# Mutating a nanobody against a Tegunavirus protein

The target, Modifier of suppressor tRNAs from Tegunavirus (possibly one domain of it): MFNREDIVSVVLTQDEFEDILYNPSLTIVQKENTLPGFHLTSLYVYDSPESKKVSYSVYREITVDGAHYYKVR

The starting binder, a 123-residue nanobody: QVQLVETGGGLVQAGGSLRLSCVASGGTSNIRNIGWFRQAPGKERDFVAGIRFKGDKLYYQDSVKGRFTISRDNAKNTVYLQMNSLKPEDTAVYYCKALVLVSSRRGLYTEVWGRGTLVTVSS

Structure prediction before any mutation:
Amino acid sequence: MFNREDIVSVVLTQDEFEDILYNPSLTIVQKENTLPGFHLTSLYVYDSPESKKVSYSVYREITVDGAHYYKVR
Amino acid sequence: QVQLVETGGGLVQAGGSLRLSCVASGGTSNIRNIGWFRQAPGKERDFVAGIRFKGDKLYYQDSVKGRFTISRDNAKNTVYLQMNSLKPEDTAVYYCKALVLVSSRRGLYTEVWGRGTLVTVSS
Repeated sequence: MFNREDIVSVVLTQDEFEDILYNPSLTIVQKENTLPGFHLTSLYVYDSPESKKVSYSVYREITVDGAHYYKVR
Repeated sequence: QVQLVETGGGLVQAGGSLRLSCVASGGTSNIRNIGWFRQAPGKERDFVAGIRFKGDKLYYQDSVKGRFTISRDNAKNTVYLQMNSLKPEDTAVYYCKALVLVSSRRGLYTEVWGRGTLVTVSS
């Protein structure tokens, strides 16, 4: 069996996004990008408080059509 | 500005107990969670236990489940870590960390750390 990595994104619910944001066990760096009609919240989840390597990231994208949540490895 | 102070560290024999306190001040209504981390010499800071304030959801590292209990007293703006059945492996500096809402409109949060309290468990 060959090991491969090809996951680009996975759809999340709002509750799944908030479970990550408010989880005290995770080390998270938050970034915002705001334009008219567009708000992107990026959560970069690290392996530890001292790590410089992102383990995965999750996003909240708010547009006129509503909110969309997804995870990227 | 939110500030955190840890108290309750000290020297204890294996099998003993300690209760740590994380006392929060300054803008405490903006705190969304508090977590305890520990750092042993030569190691990275590791999660121990935490509480998400909405719903009082509790989180424990597997190695402390059944021995440590996290609790909150809102009237005192304090989160406690009750540590029972202590082992030499629990020796570390214990830190509390808070996730603090800075801007509701922008959805911005920041982390605030305490200065730590030393726990030494002798064999």

The site ran from the target's helical L21 and Y22, through a loop spanning N23 to L26, to a strand carrying Q30 and E32. All three of the binder's CDR loops converged on target Y22, and CDR3 also reached the strand. The binder's framework met a second target loop, S48 to E50.

Residues are numbered sequentially along each chain, and every mutation belongs to the binder. All structures and outcomes were computed, not measured in an assay. Each round was built on the current lead and compared with it, beginning with the starting design.

## CDR2 beside the target's helix and loop

Round 1 made R52→F in CDR2, and the binder's predicted affinity was lowered. The arginine had rested against target Y22 and formed a salt bridge with target D19. Phenylalanine kept the ring contact but had no charge to offer. The binder's K57 took over the bridge, apparently without making up the difference, and the starting design stayed the lead.

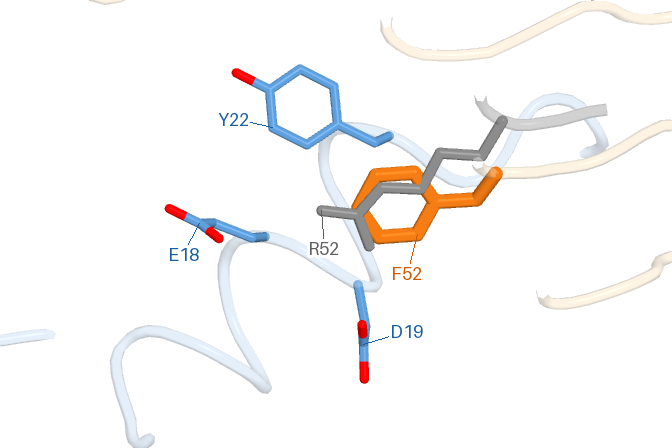
R52→F near target E18, D19 and Y22, with the old side chain gray, the new one orange and the target's residues blue. Throughout, dashed lines are the polar contacts of just the one model drawn; the text goes by what most predictions agree on, which may be fewer bonds.

In round 2, after I51→P and Y59→M in CDR2, modelled affinity turned out far lower. I51 had only grazed target P24, while Y59 had covered target N23 and P24. The variant could not be placed reliably. Proline may have distorted the backbone, or flexible methionine may have been a poor substitute for a flat ring.

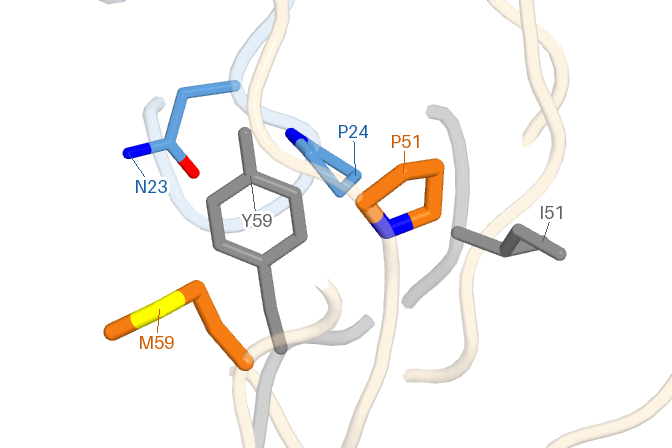
I51→P and Y59→M near target N23 and P24, overlaid on the lead's pose.

## CDR3 along the target's strand

Round 3 paired G50→S in CDR2 with L108→R in CDR3, which sharply decreased predicted affinity. G50 had brushed target P24, and L108 had leaned on target E32. Arginine might seem a natural partner for that glutamate, but no dependable arrangement emerged. Crowding near the proline and loss of leucine's nonpolar contact were both possible causes.

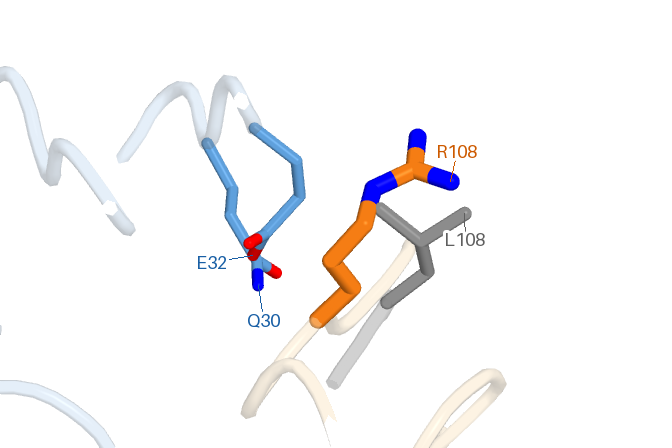
L108→R near target Q30 and E32, overlaid on the lead's pose.

Under round 4's R106→S and E111→Q, both in CDR3, the modelled interface became stronger. R106 had just reached target E32, and serine lay lightly against target E32, H39 and R60. E111 had skimmed target T27 and I28, whereas glutamine formed a hydrogen bond with the I28 backbone. Its amide can donate such a bond, which a charged glutamate cannot. That may have helped, although the mutations were never separated. Both were carried forward.

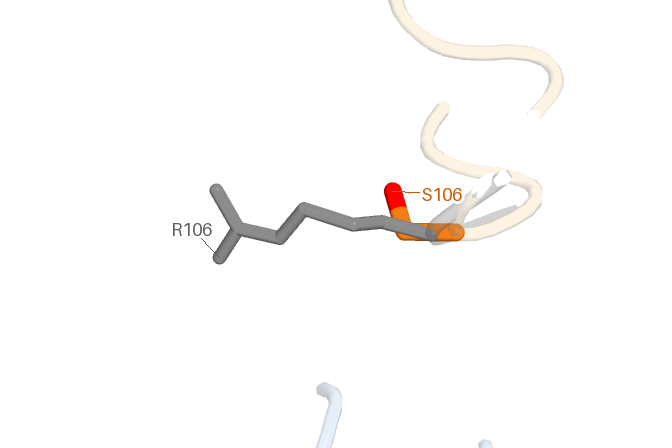
R106→S in the binder's CDR3, with no target residue close enough to be drawn.

Following G35→M in CDR1 and G107→Y in CDR3, the round 5 complex showed greatly impaired predicted binding. G35 had sat at the edge of target P24, and the backbone of G107 had hydrogen bonded to target Q30. The binder now lay in a different pose, with methionine against target F38 and E61 and tyrosine finding no lasting partner. The original fit probably lacked room for at least one of these large side chains.

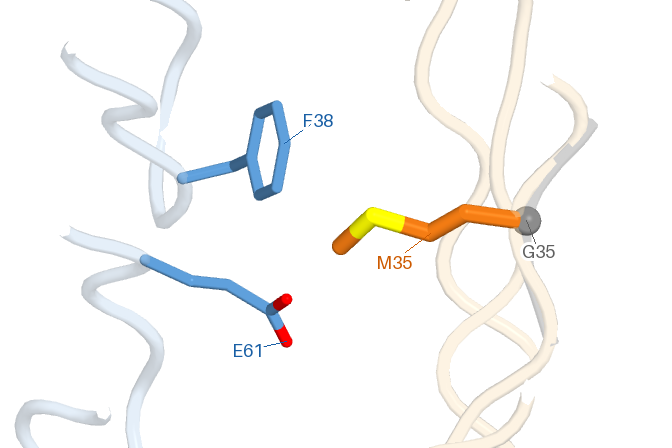
G35→M near target F38 and E61, with the old binder overlaid on the new pose.

## The patch around target Y22 and P24

Round 6 combined R52→L with K97→W in CDR3, and predicted affinity was lowered substantially. The mutations removed R52's salt bridge to target D19 and K97's hydrogen bond to the backbone of target L26. The new pose was too uncertain to interpret, but a rigid tryptophan would be unlikely to reach a backbone carbonyl as slender lysine had.

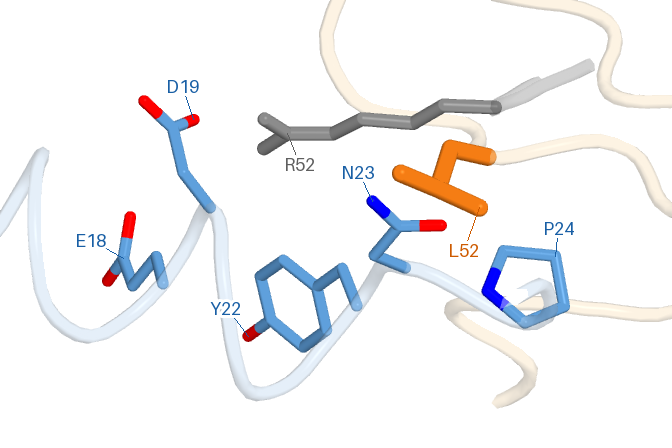
R52→L near target D19, Y22 and P24.

In round 7, with Y59→L and Y109→W in place, computed affinity came out lower. Leucine only brushed target N23 and S25, losing Y59's cover of P24. In CDR3, tryptophan still lay against target L21 and Y22, kept the backbone bond to target Q30 and added packing there, but lost Y109's hydrogen bond to Y22. New framework contacts, from F37 to target S25 and from R45 to target P49, evidently did not compensate.

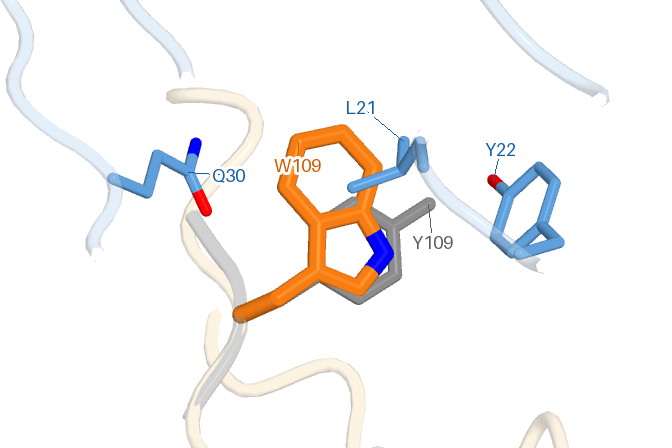
Y109→W near target L21, Y22 and Q30.

Round 8 made the single CDR1 mutation I34→T, which increased predicted affinity. Both side chains only grazed target P24, so the effect was probably indirect. Binder F37 gained contact with target S25, R45 with target P49, and L108 with target Q30, while Q111 lost its bond to target I28. The smaller threonine may have let the binder settle slightly differently. This variant became the current lead.

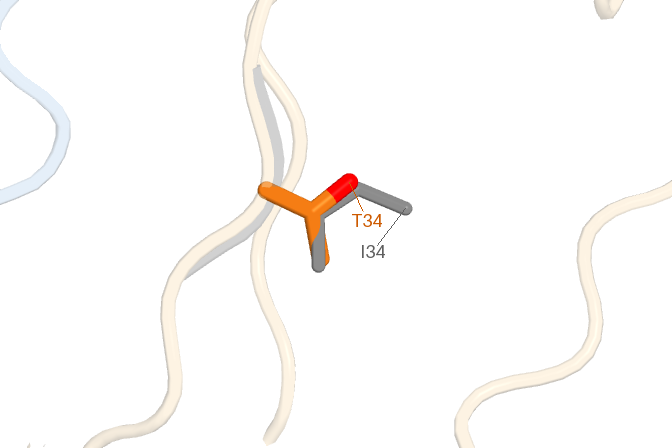
I34→T in the binder's CDR1, with no target residue close enough to be drawn.

## The binder's outer loop positions

Under round 9's T28→V in CDR1 and R105→E in CDR3, the modelled interface became much weaker. Neither position contacted the target consistently, before or after. Yet binder F37 lost target S25 and P49, and binder E44 lost its hydrogen bond to target S48, although K57 gained a salt bridge to target D19. Reversing a charge near an acidic surface may have disturbed the fit, but local contacts offered no explanation.

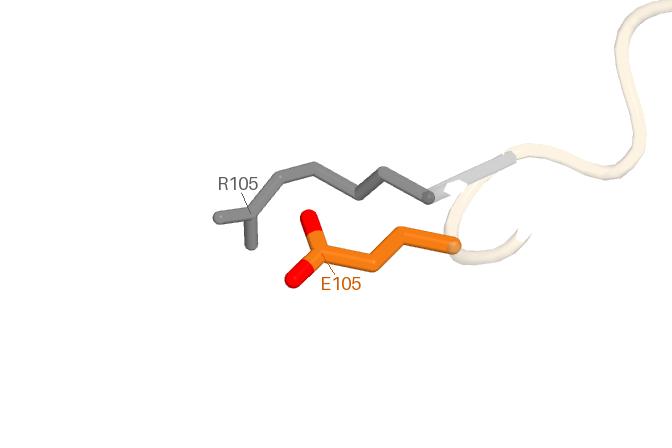
R105→E in the binder's CDR3, with no target residue close enough to be drawn.

Following K54→R in CDR2, round 10 showed severely impaired predicted binding. The charge was conserved, and neither residue had a stable partner on the target. Elsewhere, binder F37 lost target S25 and binder L108 lost target Q30. These small shifts did not explain so large a drop.

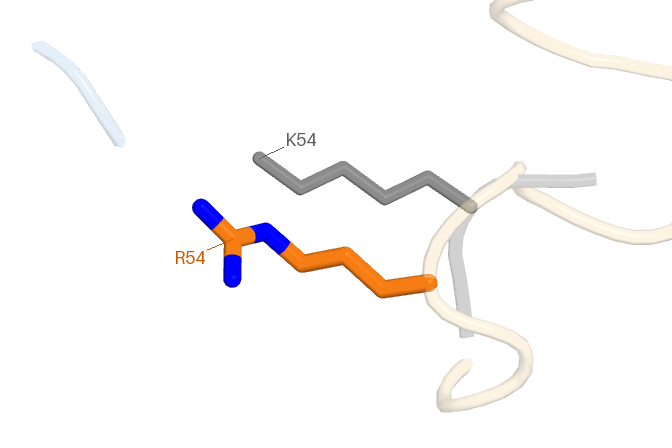
K54→R in the binder's CDR2, with no target residue close enough to be drawn.

## CDR3 and CDR2 between target Y22 and Q30

Round 11 tried K97→W with L108→H, and predicted affinity was again lowered greatly. In the current lead, K97 bonded to the backbones of target P24 and L26, while L108 rested on target Q30. The variant found no convincing placement. Both designs containing W97 had behaved this way, casting suspicion on it, though it was never tested alone.

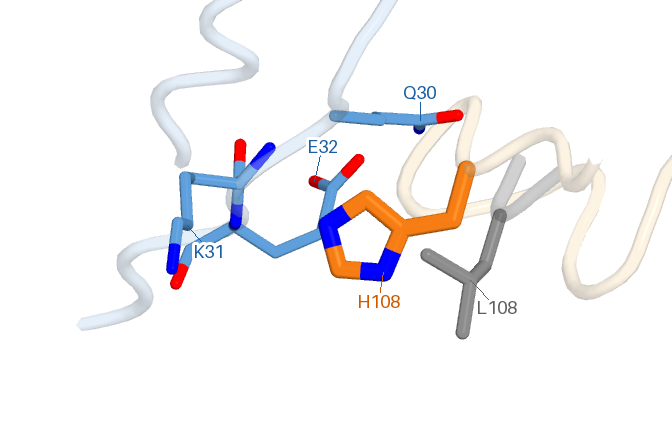
L108→H near target Q30, K31 and E32, overlaid on the lead's pose.

In round 12, after R52→F and G107→P, modelled affinity turned out higher. Phenylalanine again kept target Y22 and gave up the bridge to target D19. Proline preserved the backbone bond to target Q30, while neighboring S106 gained hydrogen bonds to target E32 and, through its backbone, target R60. The framework's Q39 also bonded to target E50.

Proline restricts backbone motion and may have held CDR3 in a suitable shape. R52→F alone had fared worse in round 1, which pointed toward the proline, but the background had since changed. Both mutations joined the lead.

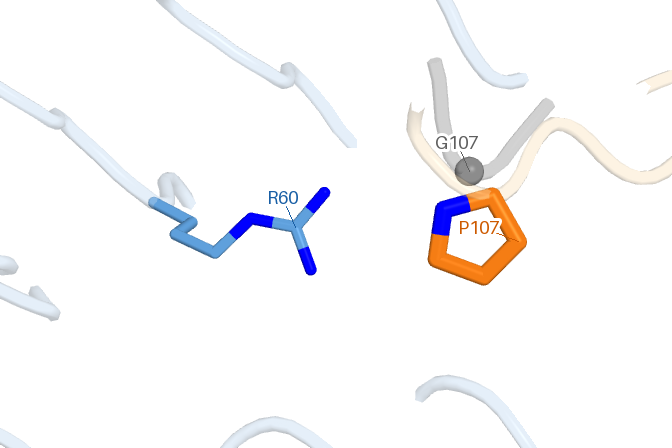
G107→P near target R60.

Round 13 combined K54→R with the reversion P107→G, and predicted affinity decreased steeply. K54 had been clear of the target and P107 had bonded to target Q30, but the variant's position was uncertain. Glycine may have loosened the loop. However, K54→R had already caused a large drop alone, so this round could not establish proline's value.

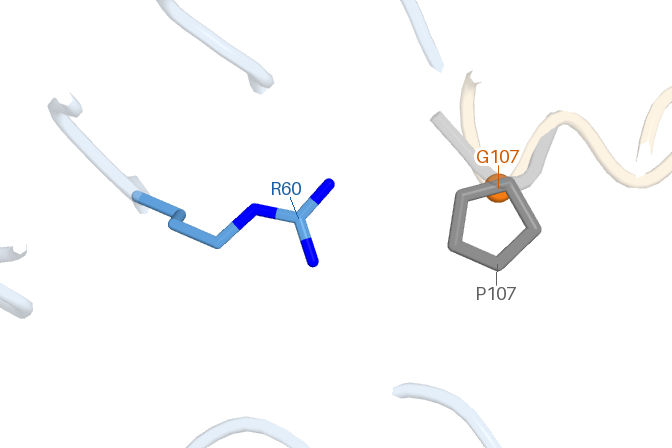
P107→G near target R60.

Under round 14's L108→I and Y109→F, the computed interface became weaker. Isoleucine leaned on target E32, where leucine had met target Q30. Phenylalanine retained the contacts with target L21 and Y22 and the backbone bond to Q30, but had no hydroxyl to bond with Y22. That bond had also vanished in round 7, suggesting it mattered, although a second mutation was present each time.

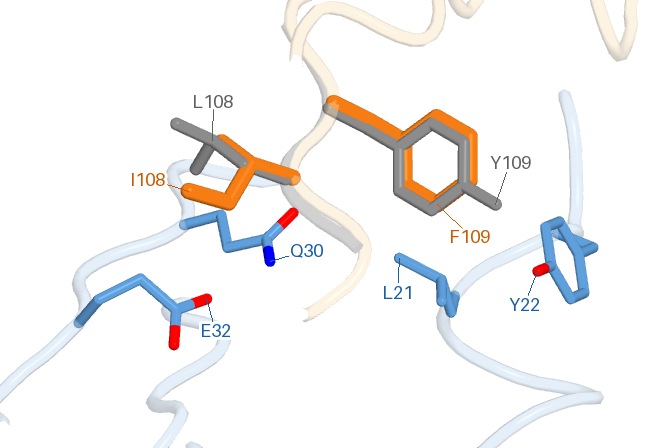
L108→I and Y109→F near target L21, Y22, Q30 and E32.

## Polar contacts of CDR1 and CDR3

Following N33→H in CDR1, round 15 showed heavily impaired predicted binding. Asparagine had lain against target P24 and hydrogen bonded to the backbone of target Y22. Histidine kept only the proline contact, perhaps because its bulkier ring could not present a donor at the same spot.

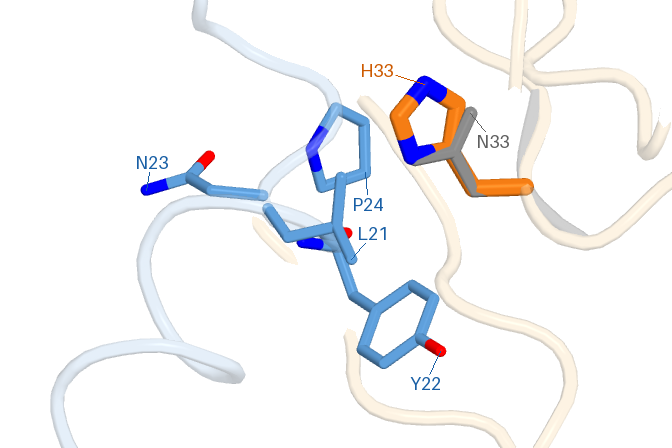
N33→H near target Y22, N23 and P24.

Round 16 made N33→D, and predicted affinity was lowered drastically, with no reliable pose to inspect. Aspartate nearly matches asparagine in shape, but it carries a negative charge and cannot donate a hydrogen bond to a carbonyl. Together, the two substitutions suggested that the target's Y22 backbone needed a compact, precisely placed donor.

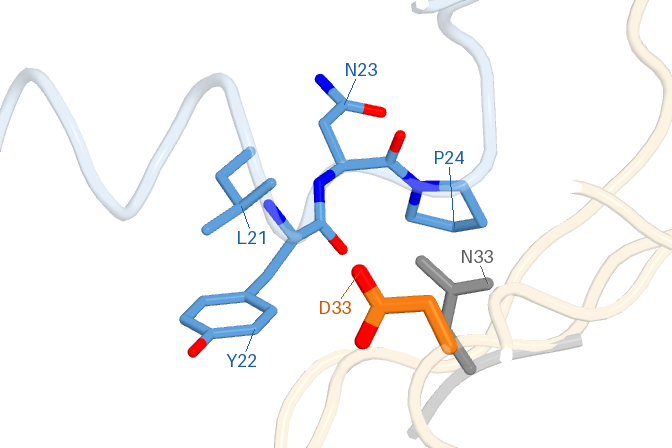
N33→D near target Y22, N23 and P24, overlaid on the lead's pose.

In round 17, with F52→Y and S106→Y, modelled affinity was essentially unchanged. Y52 rested against target Y22 as phenylalanine had. Y106 lost serine's hydrogen bond to target E32 but lay against E32 and H39, keeping the backbone bond to target R60. Added packing may have offset the lost bond. The current lead was retained.

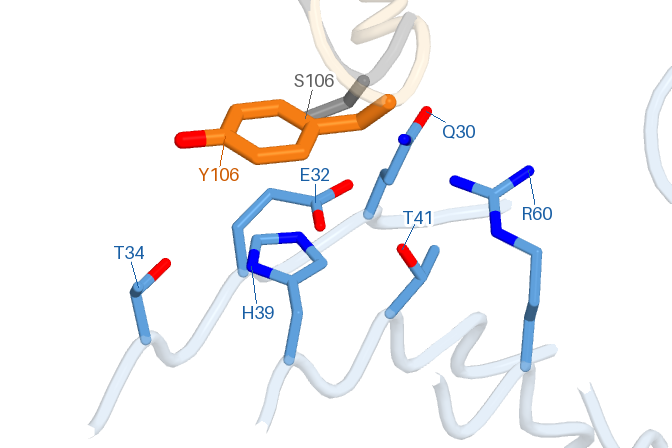
S106→Y near target E32, H39 and R60.

## The whole interface

The best design came from round 12 and carried I34→T, R52→F, R106→S, G107→P and E111→Q. It was predicted to bind far better than the starting design, with a confidently modelled interface.

Its sequence: QVQLVETGGGLVQAGGSLRLSCVASGGTSNIRNTGWFRQAPGKERDFVAGIFFKGDKLYYQDSVKGRFTISRDNAKNTVYLQMNSLKPEDTAVYYCKALVLVSSRSPLYTQVWGRGTLVTVSS

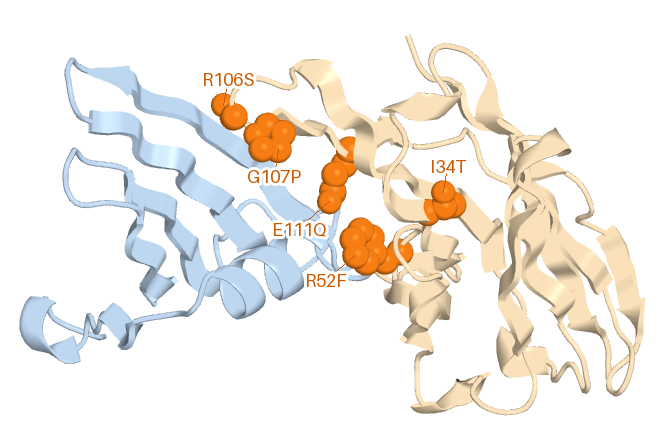
The final complex, with the target pale blue, the binder pale orange and the mutated side chains as orange spheres.

The predictions favored surrounding target Y22 and P24 with aromatic and nonpolar side chains, here the binder's F47, F52, Y59, L99 and Y109, with Y109 keeping its hydroxyl. They also favored donors for the target's exposed backbone. Asparagine at binder position 33 had the clearest support, with K97 and Q111 serving the adjoining loop.

Along the target's strand, the preferred CDR3 combined S106, P107 and L108, with backbone bonds to target Q30 and R60. Tyrosine at 106 was tolerated alongside Y52. At the target's second loop, the binder's F37 and W113 covered P49 while Q39 and R45 engaged E50, though these framework positions were never varied. Behind the interface, threonine was preferred to isoleucine at binder position 34.

The predictions argued against histidine or aspartate at binder position 33 and arginine at 54. Less certainly, since the mutations came in pairs, they discouraged bulky residues at 35, 97 and 107, a negative charge at 105, and replacing Y59, L108 or Y109.